# Mutating a minibinder against a winged helix-turn-helix regulator

The starting design was a 92-residue minibinder with two helices and four strands, and it had no confidently predicted position on its target, a winged helix-turn-helix transcriptional regulator from Luteolibacter. All structures and binding outcomes here came from prediction rather than experiment.

Target sequence: MSGTKTRLRAGLKEQGKALAGARKPLALGHPVRWALIREVAFHGPLPVKELAQRLGVDRPALSSHLPQLLECGIVAVFPDPGGDARRRCIGLSESATCHQNGHGLEVDFGELVVRFGEKGE

Starting binder: GEIEVYDEGDNDRIILRREGNRITVSIEDDGEENLFSFSVVLDPDRDRSEQIERIVRELAANGVSVETIYEALRAFFNVPDDTVEIEIRLPQ

Computed backbone of the complex, before any changes:
Amino acid sequence: MSGTKTRLRAGLKEQGKALAGARKPLALGHPVRWALIREVAFHGPLPVKELAQRLGVDRPALSSHLPQLLECGIVAVFPDPGGDARRRCIGLSESATCHQNGHGLEVDFGELVVRFGEKGE
Amino acid sequence: GEIEVYDEGDNDRIILRREGNRITVSIEDDGEENLFSFSVVLDPDRDRSEQIERIVRELAANGVSVETIYEALRAFFNVPDDTVEIEIRLPQ
């Protein structure tokens, strides 16, 4: 391999170490958390009860995943659109940007971009 | 070979693309030039953890710190969709 590849390896190793301090990729390390992100990316903020129903998991099981997603800034809590201050919805962090494109939905969290395909088959 | 300054650093990214059982891993810069890429076809009859470990070893052999990337790869292989892409922007 050439000296170019050696330099690439050194640079990538340092950047990979810096990325290891970021929590967003770790938050994708579970199917339930991944499915939650997909649901709120396509549908906007949803109550925890409705998310649990859509994902087919117990509400306590879903709630056990929320702290990691909230802590790393992937999701946030939103007020109930119906005005009940005691009800809360989970949606993508306000710092995330969503773009619909010809290949599906793109969610940009900054250091992490997730692109979901068009409607699944 | 030539030593290339890889970085302006903050513009490099790792692209993980899944199309069915094919996984492509590439490293790109701002100009969308592929600096390094490889692909693996997953065997549906083999354990996914073993196949992920092969991908992780290839990244490590090319100098990529794999701890956080390994967890992203695990999530990537557990999604139900056949076509997804994860882009990880490498910070300075």

Each variant was made from, and compared with, the best binder up to that point, called the parent sequence.

## 1. Positions 2, 61 and 87

With lysine in place of Glu2, leucine in place of Ala61 and valine in place of Glu87, predicted affinity was lower. The mutations lay in a loop, the first helix and the fourth strand, respectively. Neither binder docked convincingly, so contacts offered no explanation, and the starting design stayed.

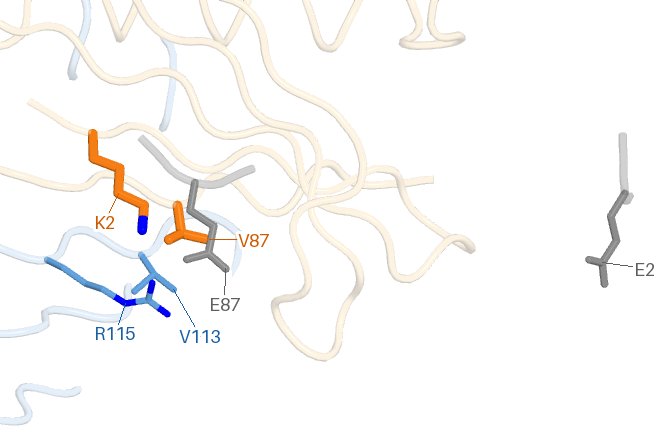
Val87 and Lys2 near the target's Val113 and Arg115, with the old binder laid onto the new pose, old side chains gray, new ones orange and target residues blue. These views use one predicted model apiece and draw its polar contacts as dashes; the text follows the consensus of the predictions, so the two can differ.

## 2. Positions 72 and 83

Given proline in place of Ala72 and aspartate in place of Thr83, the binder was predicted to grip the target far more tightly. A defined pose appeared. Pro72, in the second helix, packed against the target's Pro25, while Asp83, in the fourth strand, lay against the target's Gly117 and hydrogen-bonded to it backbone to backbone. Proline's ring suits a nonpolar contact, but a backbone bond does not require aspartate, and neither mutation was tested alone. Both entered the parent sequence.

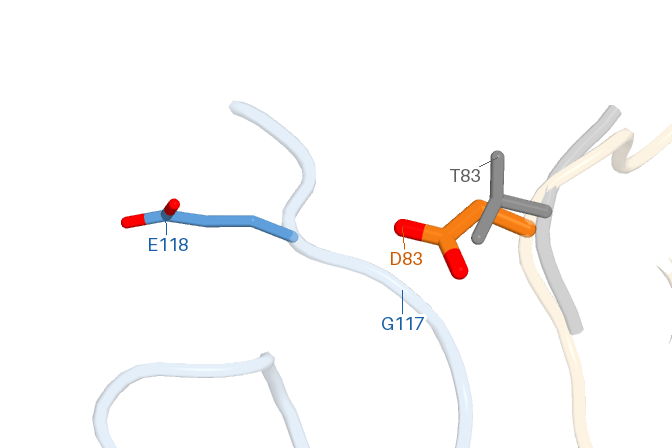
Aspartate in place of Thr83, with the target's Gly117 and Glu118.

## 3. Positions 11 and 81

With tyrosine in place of Asn11 and tryptophan in place of Asp81, the modelled complex stayed about as strong. Loop position 11 made no steady contact either way. Asp81, also in a loop, had formed a salt bridge with the target's Arg38. Tryptophan instead packed against the target's Trp34, Ala35, Arg38 and Phe116, and the binder's Phe76 reached Trp34 too. Broader packing may have offset the lost charge pair. Neither mutation was kept.

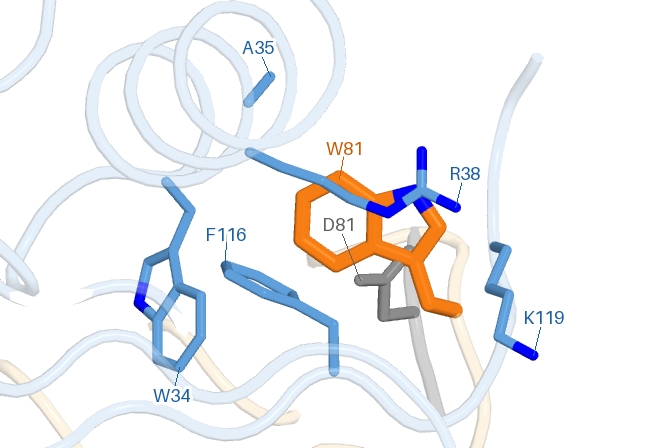
Tryptophan in place of Asp81, with the target's Trp34, Ala35, Arg38 and Phe116.

## 4. Positions 7, 11 and 87

Once histidine was in place of Asp7, leucine in place of Asn11 and histidine in place of Glu87, computed affinity was much lower. Positions 7 and 11 had no steady contacts before or after. His87 kept the backbone bond and packing with the target's Val113 but lost glutamate's salt bridge to the target's Arg115. That loss was a plausible cause, though not an isolated one, and the variant was dropped.

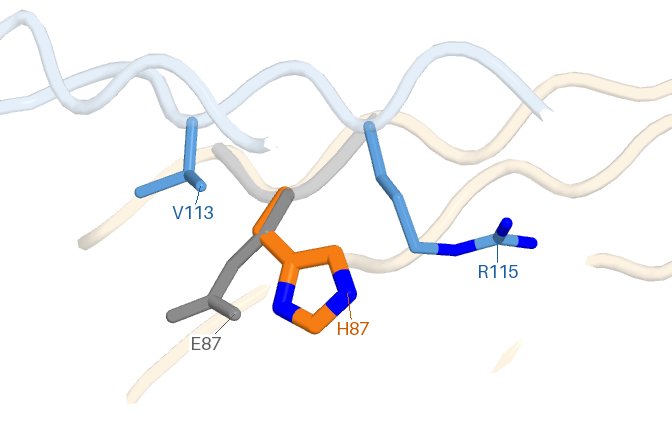
Histidine in place of Glu87, with the target's Val113 and Arg115.

## 5. Position 27

With leucine in place of Ile27, the binder was expected to hold about as tightly as the parent sequence. This second-strand residue moved from the target's Leu12 to its Leu8 as the pose shifted. The binder's Pro72 gained the target's Leu19, while its Ile86 lost the target's Trp34. It looked like an even trade of hydrophobic contacts, and isoleucine stayed.

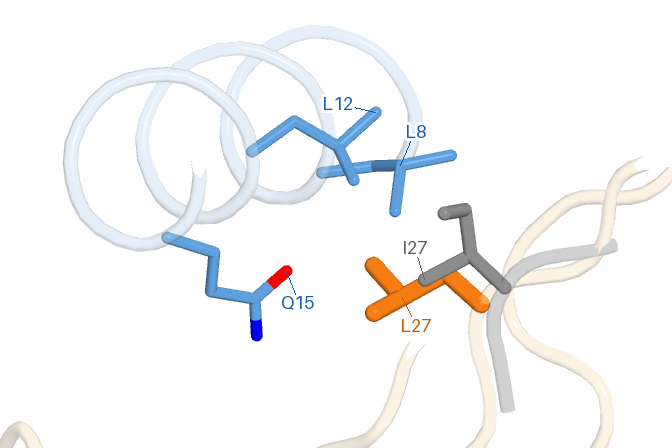
Leucine in place of Ile27, with the target's Leu8, Leu12 and Gln15.

## 6. Positions 62, 81 and 84

Owing to tyrosine in place of Asn62, glycine in place of Asp81 and alanine in place of Val84, the predicted complex weakened. Position 62, in the first helix, lost its faint contact with the target's Arg9 and Leu12. Glycine gave up the salt bridge to the target's Arg38 with no side chain to compensate. Ala84, in the fourth strand, still met the target's Trp34 but no longer its Phe116. The pose shifted, bringing the binder's Phe76 onto Trp34. Any of the losses could have mattered, and the variant was set aside.

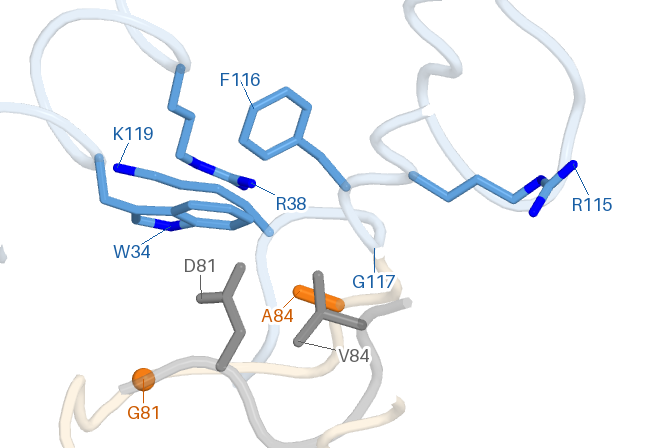
Alanine in place of Val84 and glycine in place of Asp81, with the target's Trp34, Arg38 and Phe116.

## 7. Positions 7, 33 and 90

With isoleucine in place of Asp7, histidine in place of Glu33 and glutamine in place of Leu90, predicted affinity fell sharply. No reliable pose remained. Of these loop residues, only Leu90 had made steady contact, against the target's Gln15 and Leu19. Polar glutamine may have suited that patch poorly, although the other mutations could have acted through the fold. None was retained.

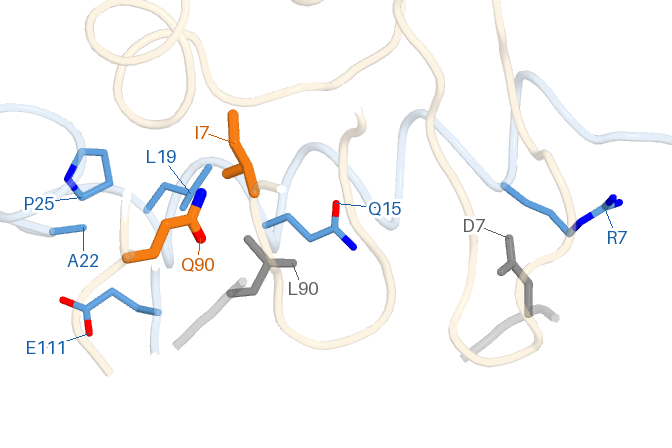
Glutamine in place of Leu90 and isoleucine in place of Asp7, overlaid on the parent's pose, with the target's Gln15 and Leu19.

## 8. Position 82

Once glutamate was in place of Asp82, the modelled grip was about the same. Aspartate had made no steady contact from this loop, whereas the longer glutamate hydrogen-bonded to the target's Trp34 and formed a salt bridge with its Arg38. The binder's Asp81 meanwhile lost its own bridge to Arg38, so one acid had apparently just relieved another. The parent sequence stood.

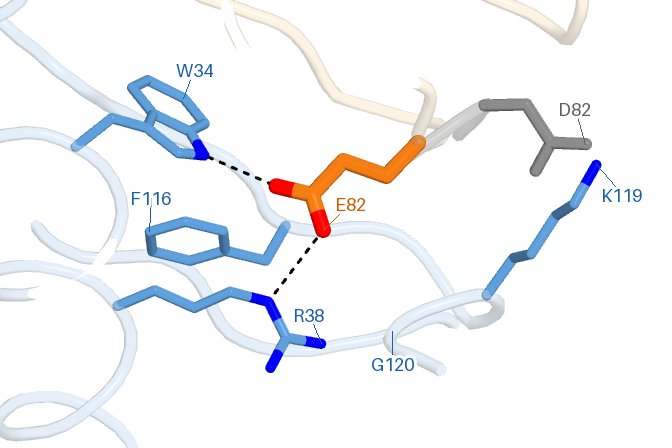
Glutamate in place of Asp82, with the target's Trp34 and Arg38.

## 9. Positions 5 and 85

With alanine in place of Val5 and aspartate in place of Glu85, the computed complex weakened greatly. The binder no longer docked with confidence. Val5 had lacked steady target contact, but Glu85, in the fourth strand, had engaged the target's Arg115 through backbone bonding, packing and a salt bridge. Aspartate keeps the charge but is shorter and less suited to strands, which may explain the result, unless trimming Val5 disturbed the fold. Both mutations were discarded.

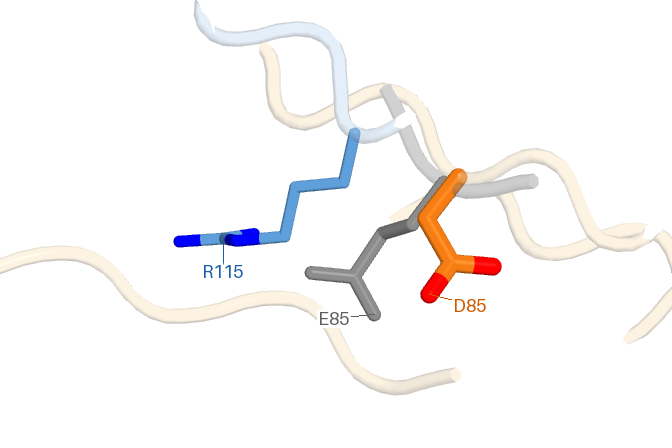
Aspartate in place of Glu85, with the target's Arg115.

## 10. Positions 81 and 90

With arginine in place of Asp81 and glutamate in place of Leu90, expected affinity was far lower. Again the pose became uncertain. Arginine put a positive charge where aspartate had paired with the target's Arg38, and glutamate put a negative one where leucine had packed on the target's Gln15 and Leu19. Either mismatch might have sufficed, and the parent sequence stayed.

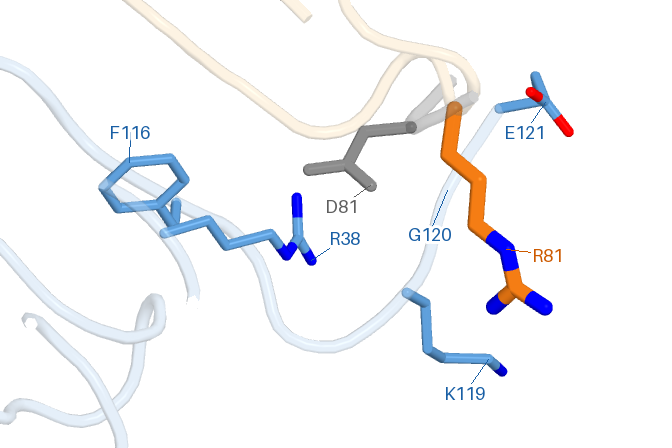
Arginine in place of Asp81, with the target's Arg38, Phe116 and Lys119.

## 11. Positions 61 and 64

Given asparagine in place of Ala61 and tryptophan in place of Val64, the binder was predicted to hold more loosely. Ala61's backbone had hydrogen-bonded to the target's Arg9, which asparagine merely brushed. In the following loop, Val64 had grazed the target's Leu12, whereas tryptophan packed on its Gln15 and Gly16. The binder's Pro91 also lost the target's Ala18. The added bulk seemingly failed to repay those losses, and neither mutation was kept.

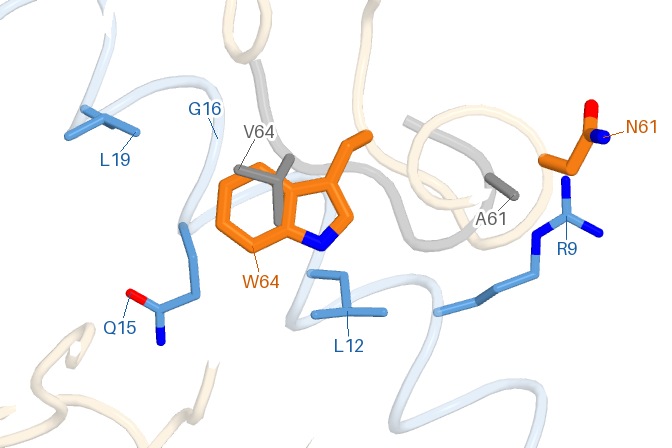
Tryptophan in place of Val64 and asparagine in place of Ala61, with the target's Arg9, Leu12, Gln15 and Gly16.

## 12. Positions 7, 62 and 71

Owing to glycine in place of Asp7, threonine in place of Asn62 and glycine in place of Glu71, the modelled complex strengthened. Position 7 still made no steady contact, and Thr62 only skimmed the target's Leu8, Arg9 and Leu12. In the second helix, Glu71 had grazed the target's Leu26 and Gly29, and glycine came lightly against Pro25 and Leu28 as well. Further along, the binder's Arg74 now packed on Gly29, and its Ala75 on the target's Leu28 and Trp34.

Removing a charged side chain may have let the helix settle against this nonpolar surface, though no variant isolated that effect. All three mutations joined the parent sequence.

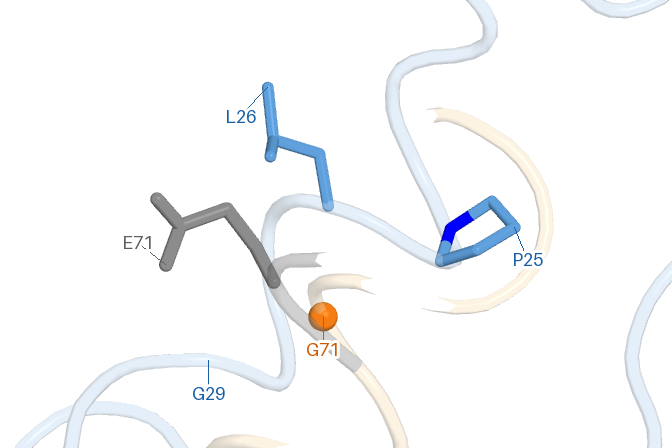
Glycine in place of Glu71, with the target's Pro25, Leu26 and Gly29.

## 13. Position 68

With tyrosine in place of Thr68, predicted affinity was higher. Threonine, in the second helix, had packed on the target's Leu19. Tyrosine lay against the target's Ala18, Gly21 and Ala22 and hydrogen-bonded to the Ala18 backbone. Such small residues leave room for an aromatic ring and expose the main chain, which probably favored tyrosine.

The pose shifted too. The binder's Val79 gained the target's Pro31, and its Asp81 a hydrogen bond to the target's Trp34. The binder's Ile27, Ala61 and Ser65 let go of the target's Leu12, Arg9 and Gly16, respectively. Tyr68 was carried forward.

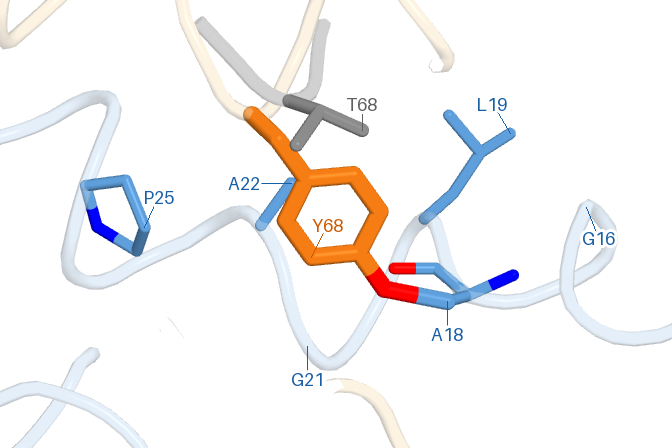
Tyrosine in place of Thr68, with the target's Ala18, Leu19, Gly21 and Ala22.

## 14. Positions 75, 76 and 79

With valine in place of Ala75, leucine in place of Phe76 and isoleucine in place of Val79, the computed grip was far looser. No trustworthy pose survived. Ala75, in the second helix, had packed on the target's Trp34, and Val79, in the next loop, on its Pro31 and Trp34. Phe76 had lacked steady target contact. Crowding around Trp34 was one possible cause, and the variant was dropped.

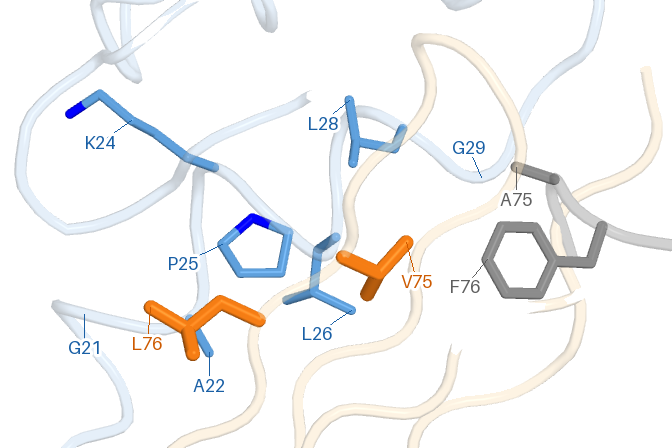
Valine in place of Ala75 and leucine in place of Phe76, overlaid on the parent's pose, with the target's Pro25, Leu28 and Gly29.

## 15. Position 84

Owing to alanine in place of Val84, the predicted complex weakened. Both residues packed on the target's Trp34, so no lost partner explained it. Alanine offers less hydrophobic surface and favors a strand less than valine, and either may have counted here and in variant 6. Valine stayed.

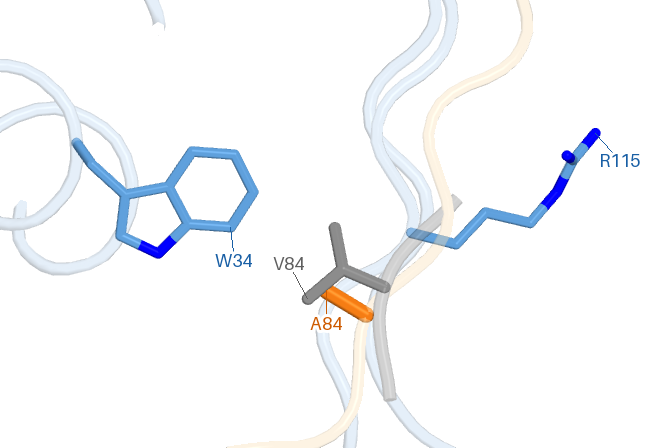
Alanine in place of Val84, with the target's Trp34 and Arg115.

## 16. Positions 75 and 79

With valine in place of Ala75 and isoleucine in place of Val79, modelled affinity was much lower. Both mutations enlarged residues that had rested on the target's Trp34, and the binder again found no dependable pose. The mutation at Phe76 was therefore unnecessary for the loss in variant 14. Neither was kept.

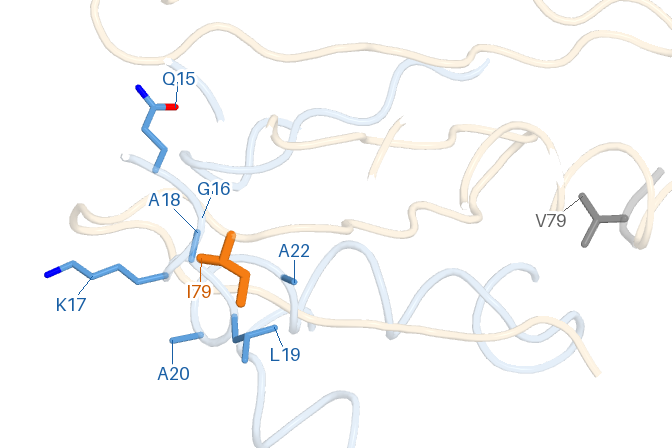
Isoleucine in place of Val79, overlaid on the parent's pose, with the target's Gln15, Ala18 and Leu19.

## 17. Position 3

Once valine was in place of Ile3, the binder was expected to grip about as tightly as before. Neither side chain made steady target contact from this N-terminal loop, so the missing methyl group presumably mattered little. The parent sequence was unchanged.

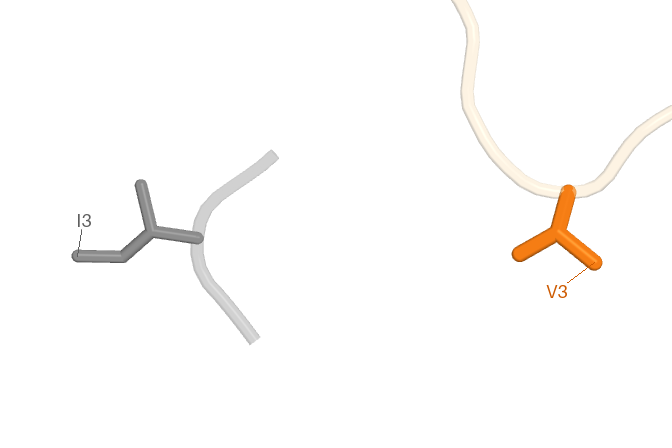
Valine in place of Ile3, with the old binder laid onto the new pose and no target residue near enough to draw.

## 18. Position 75

With valine in place of Ala75, the computed complex weakened severely. This mutation alone abolished the well-defined pose, and was enough to account for variants 14 and 16. Alanine had fitted against the target's Trp34. Valine is bulkier and branches next to the backbone, which helices tolerate less well, so it probably crowded the contact or strained the helix. Alanine remained.

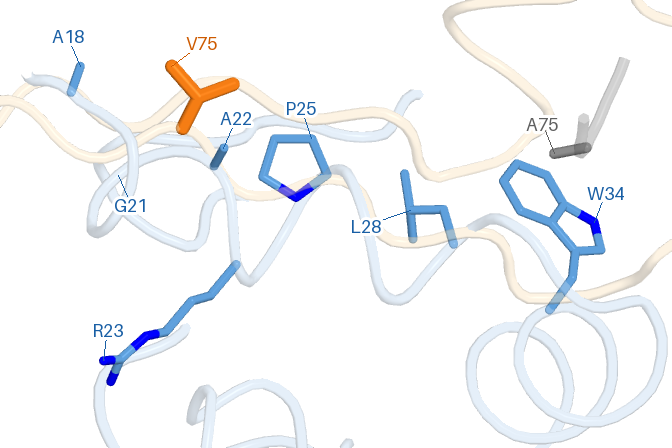
Valine in place of Ala75, overlaid on the parent's pose, with the target's Pro25, Leu28 and Trp34.

## 19. Positions 19 and 75

With arginine in place of Glu19 and valine in place of Ala75, predicted affinity was far lower. Docking was again uncertain. Glu19, in the first strand, had made no steady target contact, and reversing its charge did not rescue the valine facing the target's Trp34. The variant was discarded.

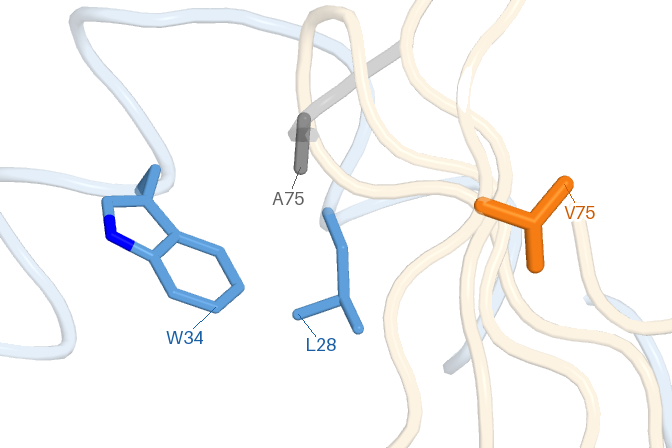
Valine in place of Ala75, overlaid on the parent's pose, with the target's Leu28 and Trp34.

## What the predictions favored

The best design was variant 13, which carried Gly7, Thr62, Tyr68, Gly71, Pro72 and Asp83. It had a confidently modelled interface and was predicted to bind far better than the starting design.

Final binder: GEIEVYGEGDNDRIILRREGNRITVSIEDDGEENLFSFSVVLDPDRDRSEQIERIVRELAATGVSVEYIYGPLRAFFNVPDDDVEIEIRLPQ

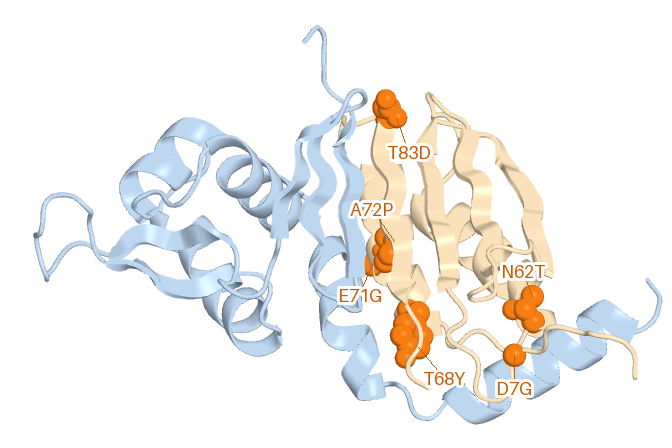
The final complex, with the target pale blue, the binder pale orange and side chains that differ from the start as orange spheres.

The predictions favored a binder strand paired with the target's strand. The backbones of binder residues 83, 85, 87 and 89 bonded to the target's Gly117, Arg115, Val113 and Glu111, respectively. Glutamates at 85 and 87 complemented Arg115, while the binder's Arg89 paired with the target's Asp108, despite also lying near Arg115. The binder's Ile86 packed on the target's Leu28 and Trp34, and its Ile88 on Pro25.

Alongside, they favored a close-fitting helix, with tyrosine at 68 over the target's Ala18, Gly21 and Ala22, proline at 72 against its Pro25, and alanine at 75 against its Trp34. Glycine at 71 may have eased that fit. Valines at 79 and 84 also packed around Trp34, and the binder's Asp81 bridged to the target's Arg38, although a variant with tryptophan at 81 did about as well.

The clearest things to avoid were valine at 75 and alanine at 84, each predicted to weaken binding by itself. Variants that shortened Glu85, neutralized Glu87, put glycine or arginine at 81, or made Leu90 polar also fared worse in the models, but each carried other mutations, so those warnings were less certain.